Designing a minibinder against a DUF1573 domain-containing protein

A protein surface that mixes exposed aromatic rings with charged side chains makes two demands of a binder. The rings must be covered closely enough to displace water, while any charge buried alongside them needs a polar partner. The DUF1573 domain-containing protein from uncultured Alistipes sp. posed this problem, presenting tryptophan, phenylalanine and tyrosine on β-strands that also carried arginine and glutamate.

The target sequence was: MRNRRFPPRRTVLAAASALLLSATACRHSAPALPVAGPCFALTDSVLRCGGADTLRLGRLRAGEMAASSFRLRNDSDKPLVLTGKERSCGCTELQFDNRPLLPGEERGARLTFESGGLYGWQFKTVELHFAGAERAFRLYVEAEVE

The starting design was an 85-residue minibinder: GYNIEVDRQDENTLVLTPDEPMTASEIRKIAKETIEEYGVTSVIFAFPAGAAVRIFKNGIVKVSLSESPDGDEENRELLELARSQ

Folding the sequences together gives this model.
Amino acid sequence: MRNRRFPPRRTVLAAASALLLSATACRHSAPALPVAGPCFALTDSVLRCGGADTLRLGRLRAGEMAASSFRLRNDSDKPLVLTGKERSCGCTELQFDNRPLLPGEERGARLTFESGGLYGWQFKTVELHFAGAERAFRLYVEAEVE
Amino acid sequence: GYNIEVDRQDENTLVLTPDEPMTASEIRKIAKETIEEYGVTSVIFAFPAGAAVRIFKNGIVKVSLSESPDGDEENRELLELARSQ
Repeated sequence: MRNRRFPPRRTVLAAASALLLSATACRHSAPALPVAGPCFALTDSVLRCGGADTLRLGRLRAGEMAASSFRLRNDSDKPLVLTGKERSCGCTELQFDNRPLLPGEERGARLTFESGGLYGWQFKTVELHFAGAERAFRLYVEAEVE
Repeated sequence: GYNIEVDRQDENTLVLTPDEPMTASEIRKIAKETIEEYGVTSVIFAFPAGAAVRIFKNGIVKVSLSESPDGDEENRELLELARSQ
């Protein structure tokens, strides 16, 4: 007669489980861009010495706008914050979230390329400056416009 | 001078990033030397005002002209390079 509680472990566990589930339900974040396309690694070497990767758009008809997705991965031990973008041509536009890219984190990006008024081989540069890096990362954009 | 960058998406291509325009003769010489030294099949020169040229080991030349007013000298030399091939 010393057990004064309802089926106390079952009831307590159920209530505790409900409370734990409620406490864990707050982890919603904004949707990330879809993860697609090539992954370009921002390694310690790239961030210290500079480096580049090429986004190949392939063949386009004159006047087409191409959209291409890629991903940047922070393979360093430092947070990276995009602080500047410079481009060799107004025909390119980069979309990339400015929130810190944490060590080991991978984040999607999208590049659009407007081919109007361009013909033949196209090779354009988008230079990305990060607050956690000594050197900029160069994204080359290559297309053949016909 | 110029820096050399490896195209991590194409191990057979190097990208050279000069800090000033180069003459067609200089571009041809350095491209040949770079191809021979590194065993790559092509070299790209990406100039500061936005012009670029790709030179293949087999002699093919492709040019992407700058639309910037600052790119007139770059464009002139790249057109001369392409014409003289």

Nothing was measured in a laboratory; every structure and outcome described here was computed. Each trial made one mutation in the best binder so far, called the parent, and compared the variant with it.

Trial 1. Arg8→Pro replaced an arginine in the binder's first strand that formed a salt bridge with target Asp53 and a hydrogen bond to the backbone of target Ala41. The predicted grip on the target loosened greatly, and the mutation was discarded. The variant could not be placed reliably. Proline lacks both the charge and a backbone amide hydrogen, so it may have distorted the strand as well as removing those bonds.

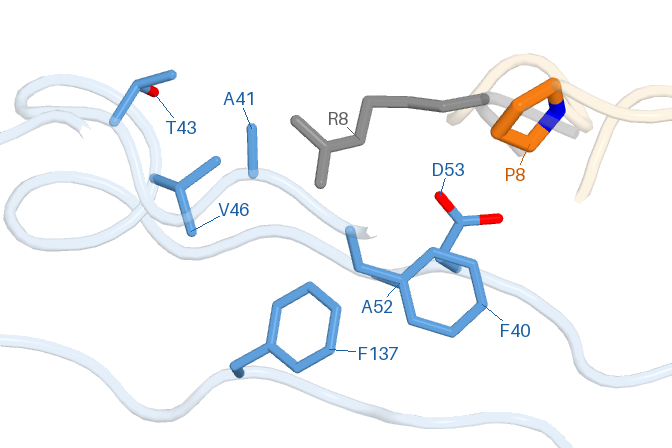
Arg8→Pro, with the old side chain in gray, the new one in orange and target residues, including Phe40, Ala41 and Asp53, in blue. Here and below, any dashes link polar atoms that lie close in one sampled model; the text follows the consensus of the predictions, so the two can differ.

Trial 2. Ile44→Leu altered a residue in the binder's third strand that rested against target Trp121 and Phe123. Introducing leucine was predicted to lower binding, and isoleucine stayed. No dependable bound arrangement emerged. Because the two residues are isomers, the loss probably reflected shape more than hydrophobicity.

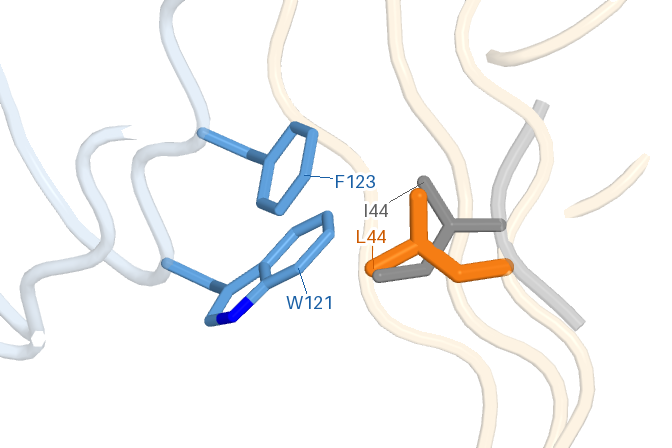
Ile44→Leu beside target Trp121 and Phe123.

Trial 3. Gln9→Ser shortened a first-strand side chain that lay against target Phe40 and Asp53 and hydrogen-bonded to the latter. The computed binding outlook was neutral, and the parent was retained. Serine contacted target Thr54 and hydrogen-bonded to its backbone, while binder Thr17 met target Arg138. The new contacts may have offset those surrendered.

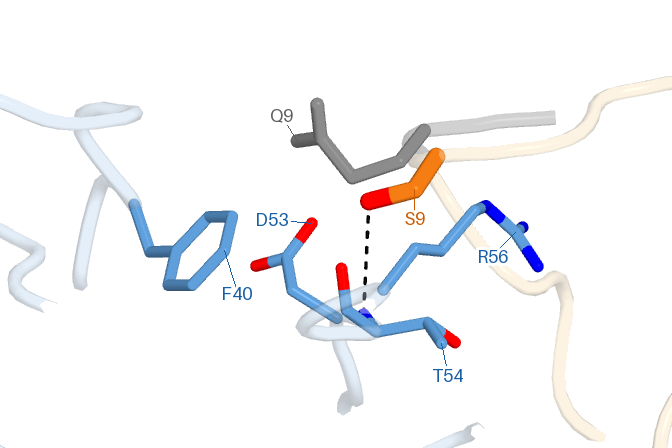
Gln9→Ser with target Phe40, Asp53, Thr54 and Arg56.

Trial 4. Ser64→Thr added a methyl group in the binder's fifth strand, where serine sat against target Trp121, Gln122 and Phe123 and hydrogen-bonded to the Phe123 backbone. The direction of predicted binding was downward, so serine was kept. The variant's position on the target was uncertain. Since threonine retains a hydroxyl, a lack of room for its extra bulk was a plausible cause.

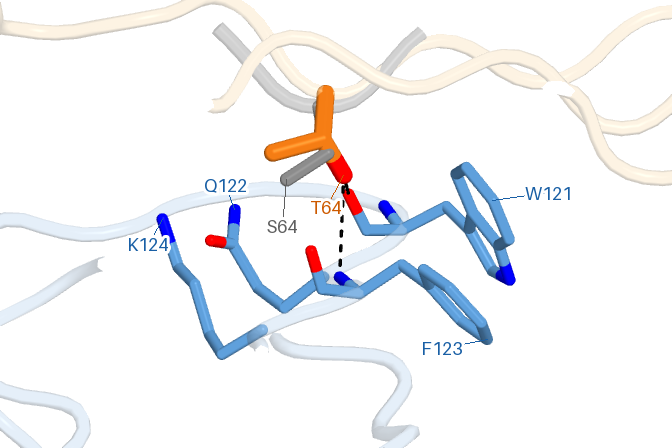
Ser64→Thr beside target Trp121, Gln122, Phe123 and Lys124.

Trial 5. Ala52→Val enlarged a residue in the binder's fourth strand that touched target Trp121 and Phe123. When its effect on binding was evaluated, the prediction was strongly unfavorable, and valine was rejected. No convincing complex was obtained. Alanine's methyl group may already have filled the space beside the rings, so that a branched side chain held the surfaces apart.

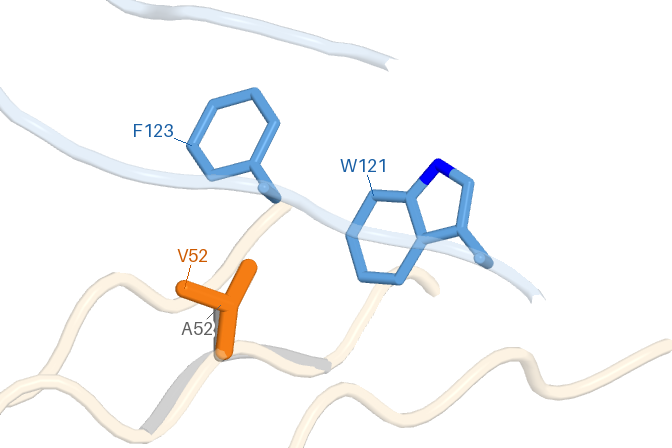
Ala52→Val near target Trp121 and Phe123, with the variant laid onto the earlier design's pose.

Trial 6. Val53→Ala trimmed the next residue of the fourth strand, which only grazed target Trp121. The modelled grip tightened, and this variant became the parent. Alanine made equally little contact with Trp121, but the binder shifted on the target. The smaller side chain may have let the sheet settle differently, although direct contacts did not explain the gain.

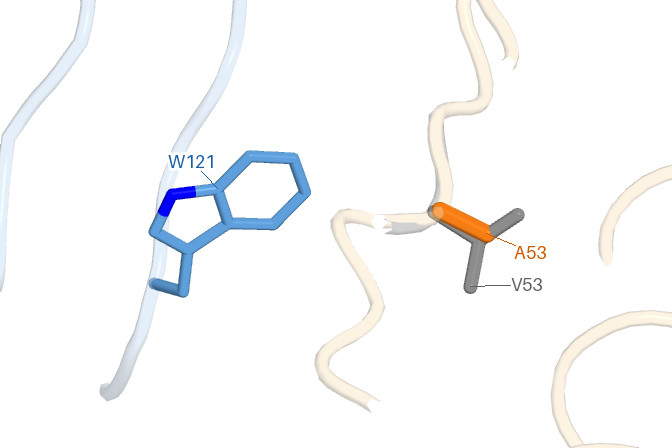
Val53→Ala near target Trp121, with the old binder laid onto the new pose.

Trial 7. Ile44→Phe placed an aromatic ring where isoleucine met target Trp121 and Phe123. Introducing it lowered predicted binding, and it was not kept. Phenylalanine touched both rings and also target Glu142, but the binder moved. Binder Glu5 and Asp7 gained salt bridges to target Arg135 and Arg138, respectively, while binder Asp7 and Arg8 lost those to target Arg56 and Asp53. The larger ring seemed to impose a poorer overall fit.

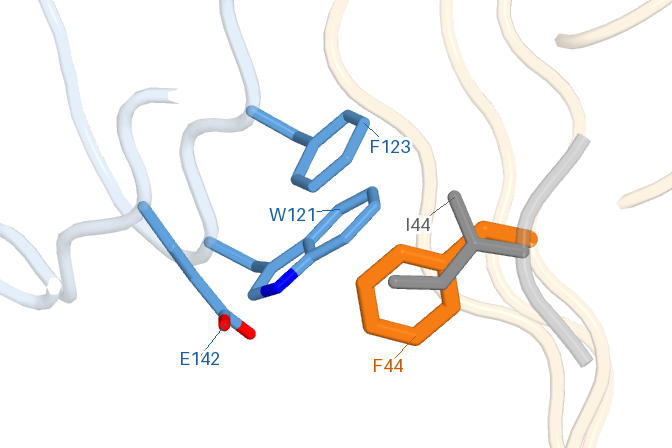
Ile44→Phe with target Trp121, Phe123 and Glu142.

Trial 8. Ile44→Thr put a smaller, polar residue at the same contact with target Trp121 and Phe123. The predicted outlook for binding was negative, leaving the parent unchanged. Threonine still reached both rings, yet the binder shifted and exchanged salt bridges as it had with phenylalanine. Branching at the β-carbon was apparently insufficient without isoleucine's nonpolar bulk.

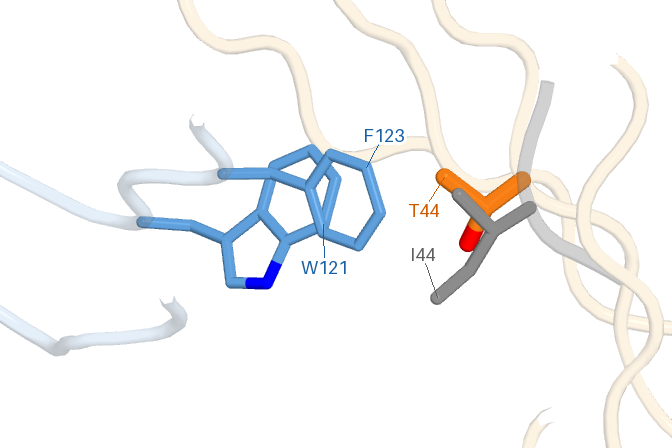
Ile44→Thr beside target Trp121 and Phe123.

Trial 9. Ser64→Arg substituted a long, cationic side chain for the serine nestled against target Trp121, Gln122 and Phe123. Computed binding moved sharply downward, and the mutation was dropped. There was no trustworthy placement from which to read contacts. Together with the threonine result, this suggested a tight space beside the target backbone.

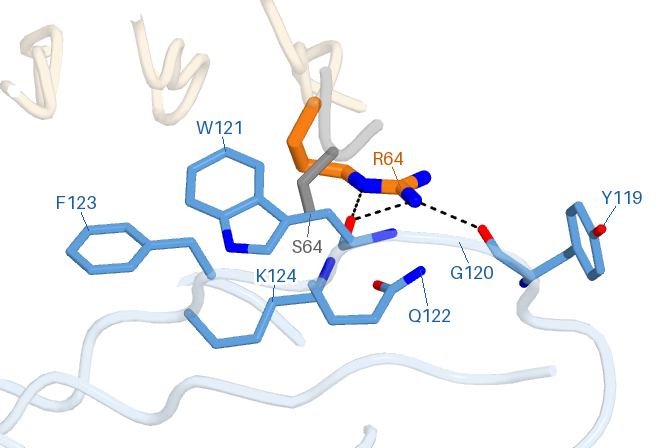
Ser64→Arg beside the target segment from Tyr119 to Lys124.

Trial 10. Ala49→Ser added a hydroxyl to a binder loop residue that had no persistent contact with the target. On evaluation, the call for predicted binding was strongly favorable, and Ser49 joined Ala53 in the parent. Serine also lacked a consistent target partner, though the binder's position changed. An effect on loop conformation was possible, but the contacts offered no explanation.

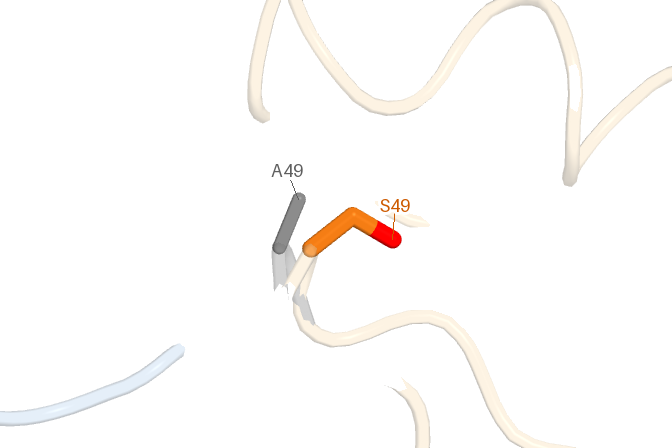
Ala49→Ser, with no target residue close enough to be drawn.

Trial 11. Gln9→Asn removed one methylene from the side chain that touched target Phe40 and hydrogen-bonded to target Asp53. The predicted grip loosened markedly, and the parent stood. In a shifted complex, asparagine merely brushed target Phe40, Asp53, Thr54 and Arg56. It appeared to lose glutamine's contacts without finding substitutes, as serine had managed to do in an earlier parent.

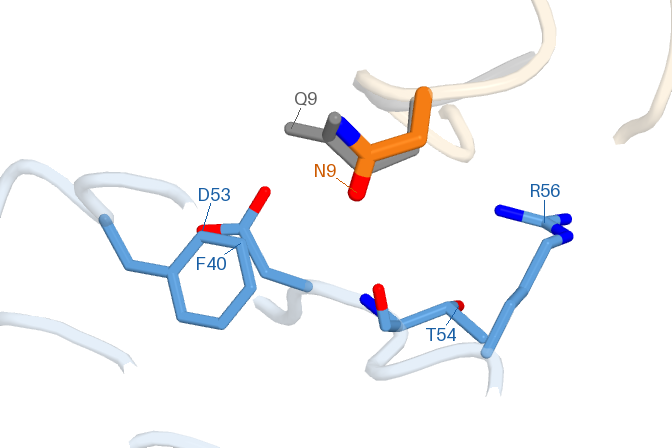
Gln9→Asn near target Phe40, Asp53, Thr54 and Arg56, with the old binder laid onto the new pose.

Trial 12. Ile44→Leu was tried again, now in the parent carrying Ser49 and Ala53, where isoleucine still lay on target Trp121 and Phe123. Introducing it was predicted to lower binding substantially, and it was again discarded. Leucine contacted both rings and binder Ala46 met target Tyr140, but binder Glu5 lost its hydrogen bond to that tyrosine. Moving the branch point probably degraded the fit against the same rings.

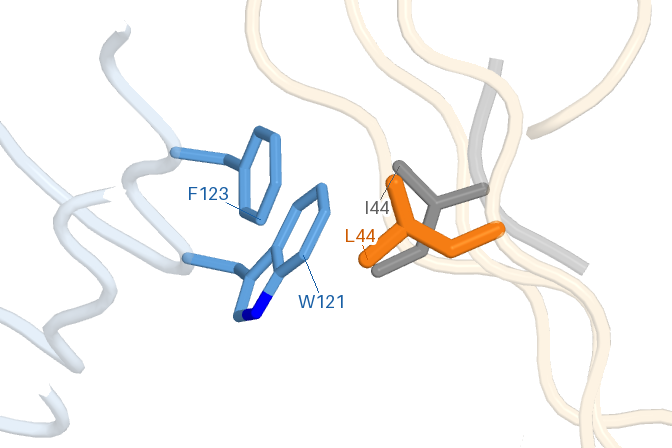
Ile44→Leu with target Trp121 and Phe123.

Trial 13. Ile44→Val took one carbon from the side chain spanning target Trp121 and Phe123. The modelled binding outlook was strongly negative, so isoleucine remained. Valine held Phe123 but lost Trp121, suggesting that it was too short to cover both rings well.

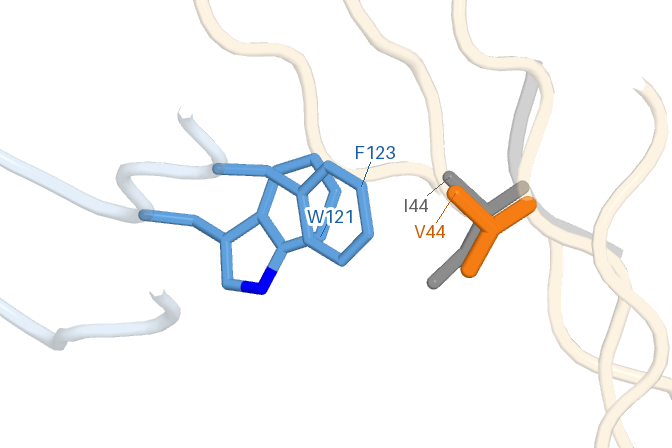
Ile44→Val beside target Trp121 and Phe123.

Trial 14. Ala46→Lys changed a third-strand residue in marginal contact with target Phe123 and Tyr140. The direction of expected binding was steeply downward, and lysine was rejected. The binder adopted a different orientation, in which lysine had no lasting target contact. A long, charged side chain may have been impossible to accommodate beside the rings in the parent's arrangement.

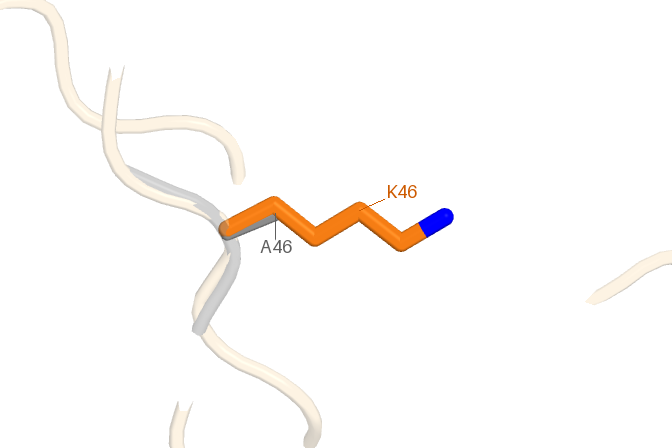
Ala46→Lys, with the old binder laid onto the new pose and no target residue near enough to draw.

Trial 15. Arg8→Ile exchanged the arginine bonded to target Asp53 and the target Ala41 backbone for a nonpolar residue. Its computed effect on binding was judged unfavorable, and arginine stayed. Isoleucine found no regular partner, and the binder shifted. Binder Asp7 left target Thr54 and Arg56 for target Ala52 and Arg138, while binder Glu5 traded its bond to target Tyr140 for a salt bridge to target Arg135. Because isoleucine suits strands, the result suggested that the arginine side chain itself contributed.

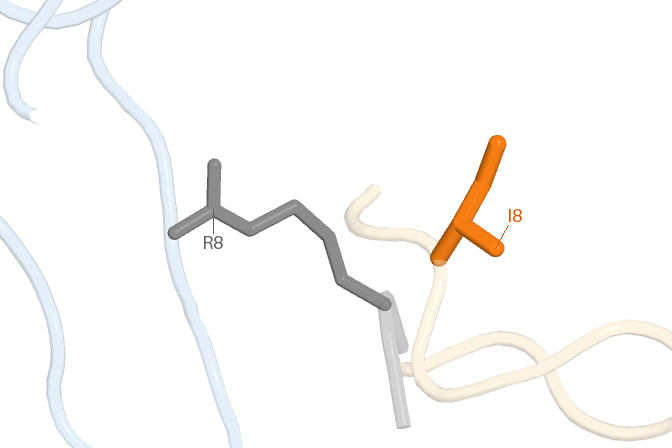
Arg8→Ile, with the old binder laid onto the new pose and no target residue near enough to draw.

Trial 16. Ile44→Met put a flexible, unbranched chain where isoleucine contacted target Trp121 and Phe123. The computed grip became far looser, and the mutation was set aside. Methionine retained only Phe123. As with leucine, binder Ala46 met target Tyr140 while binder Glu5 lost its hydrogen bond there. Extra length apparently could not replace isoleucine's shape.

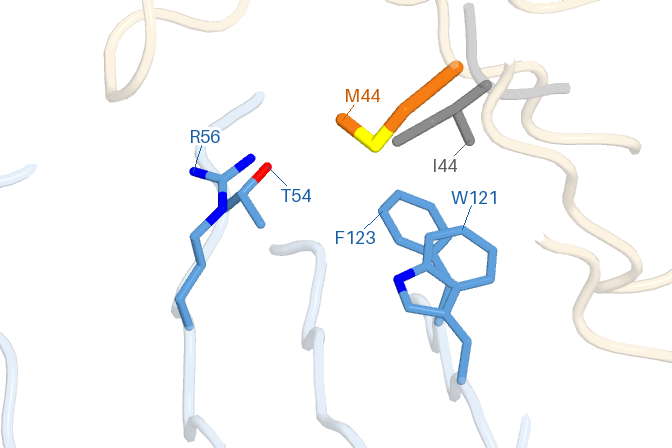
Ile44→Met with target Thr54, Arg56, Trp121 and Phe123.

Trial 17. Gln9→Met replaced the amide that engaged target Phe40 and Asp53 with a nonpolar chain of similar length. Introducing methionine was predicted to raise binding, and this variant became the parent. The binder shifted, and its Met9 lay against target Thr54 and Phe123. Binder Asp7 left target Thr54 and Arg56 to touch target Ala52, pair with target Arg138 and take over from binder Glu5 in hydrogen-bonding to target Tyr140. Similar movements of Asp7 had accompanied poorer variants, so added nonpolar cover for Phe123 was the likelier source of the gain.

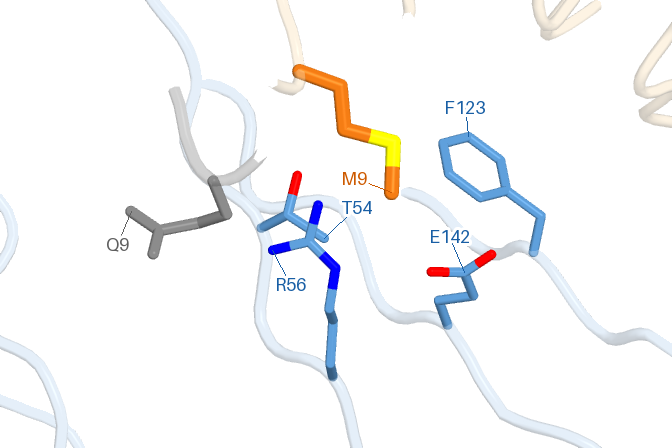
Gln9→Met near target Thr54, Arg56, Phe123 and Glu142, with the old binder laid onto the new pose.

Trial 18. Lys62→Arg preserved the charge of a fifth-strand residue that leaned on target Trp121. The predicted binding outlook was neutral, and lysine was retained. Arginine kept the ring contact and formed a salt bridge with target Glu144, while the backbone of binder Leu65 hydrogen-bonded to target Lys124. These bonds may have done little more than repay the cost of displacing water.

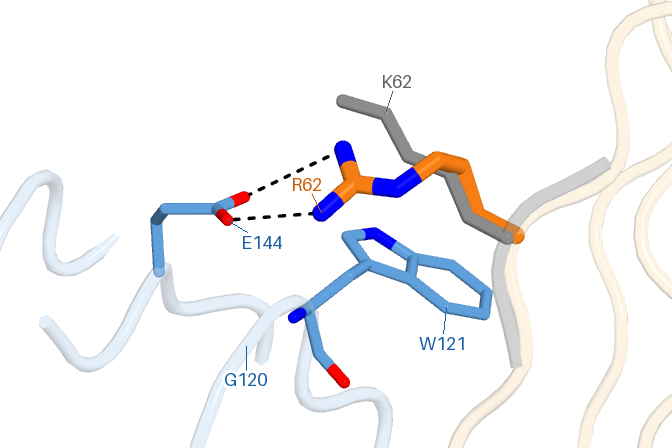
Lys62→Arg with target Gly120, Trp121 and Glu144.

Trial 19. Val6→Ile lengthened a first-strand residue that touched target Arg4 and Phe6 and shared a backbone hydrogen bond with target Arg5. Predicted binding moved in neither direction appreciably, and the parent was kept. The binder shifted, and its Ile6 instead paired backbones with target Arg9. The target's N-terminal loop may offer alternative pairings of similar value.

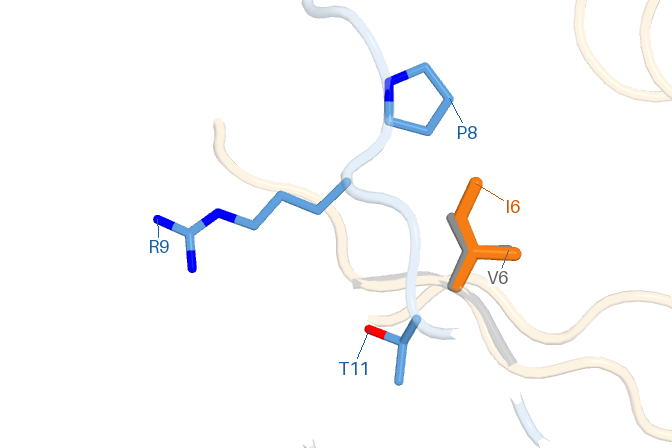
Val6→Ile near target Pro8, Arg9 and Thr11, with the old binder laid onto the new pose.

The best design was therefore that of trial 17, which combined Gln9→Met, Ala49→Ser and Val53→Ala. Its predicted binding was far better than that of the starting design, and its interface was modelled with confidence.

Its sequence was: GYNIEVDRMDENTLVLTPDEPMTASEIRKIAKETIEEYGVTSVIFAFPSGAAARIFKNGIVKVSLSESPDGDEENRELLELARSQ

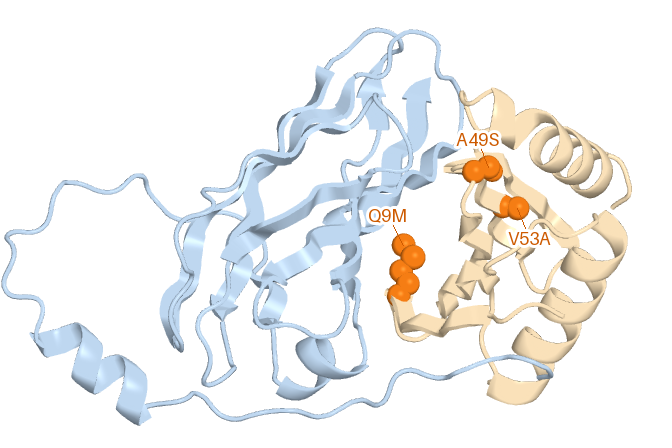
The final complex, with the target in pale blue, the binder in pale orange and the side chains that differ from the start as orange spheres.

Overall, the predictions favored a closely fitted cover for target Trp121 and Phe123. At binder position 44, isoleucine outperformed leucine, valine, methionine, phenylalanine and threonine. Beside it, small residues were preferred: alanine at binder position 52 and, at 64, a serine able to hydrogen-bond to the target backbone. Binder Met9 and Val15 extended the nonpolar cover over Phe123, while binder Arg54 and Lys62 lay against Trp121.

Complementary charges surrounded this center. Binder Glu5, Asp7 and Asp10 paired with target arginines, and binder Arg54 with target Glu142, although none of these was tested by mutation. The binder's first strand also made backbone hydrogen bonds to the target's N-terminal loop. Arginine was preferred at binder position 8 while it bridged to target Asp53, but it was not retested in the final arrangement, where it rested against target Arg9.

The predictions also favored binder Ser49 and Ala53, which had little or no target contact and presumably acted indirectly. They gave no clear reward for an extra salt bridge from binder position 62. In the binder they disfavored proline or isoleucine at 8, asparagine at 9, lysine at 46, added bulk at 52 or 64, and every replacement tried for Ile44.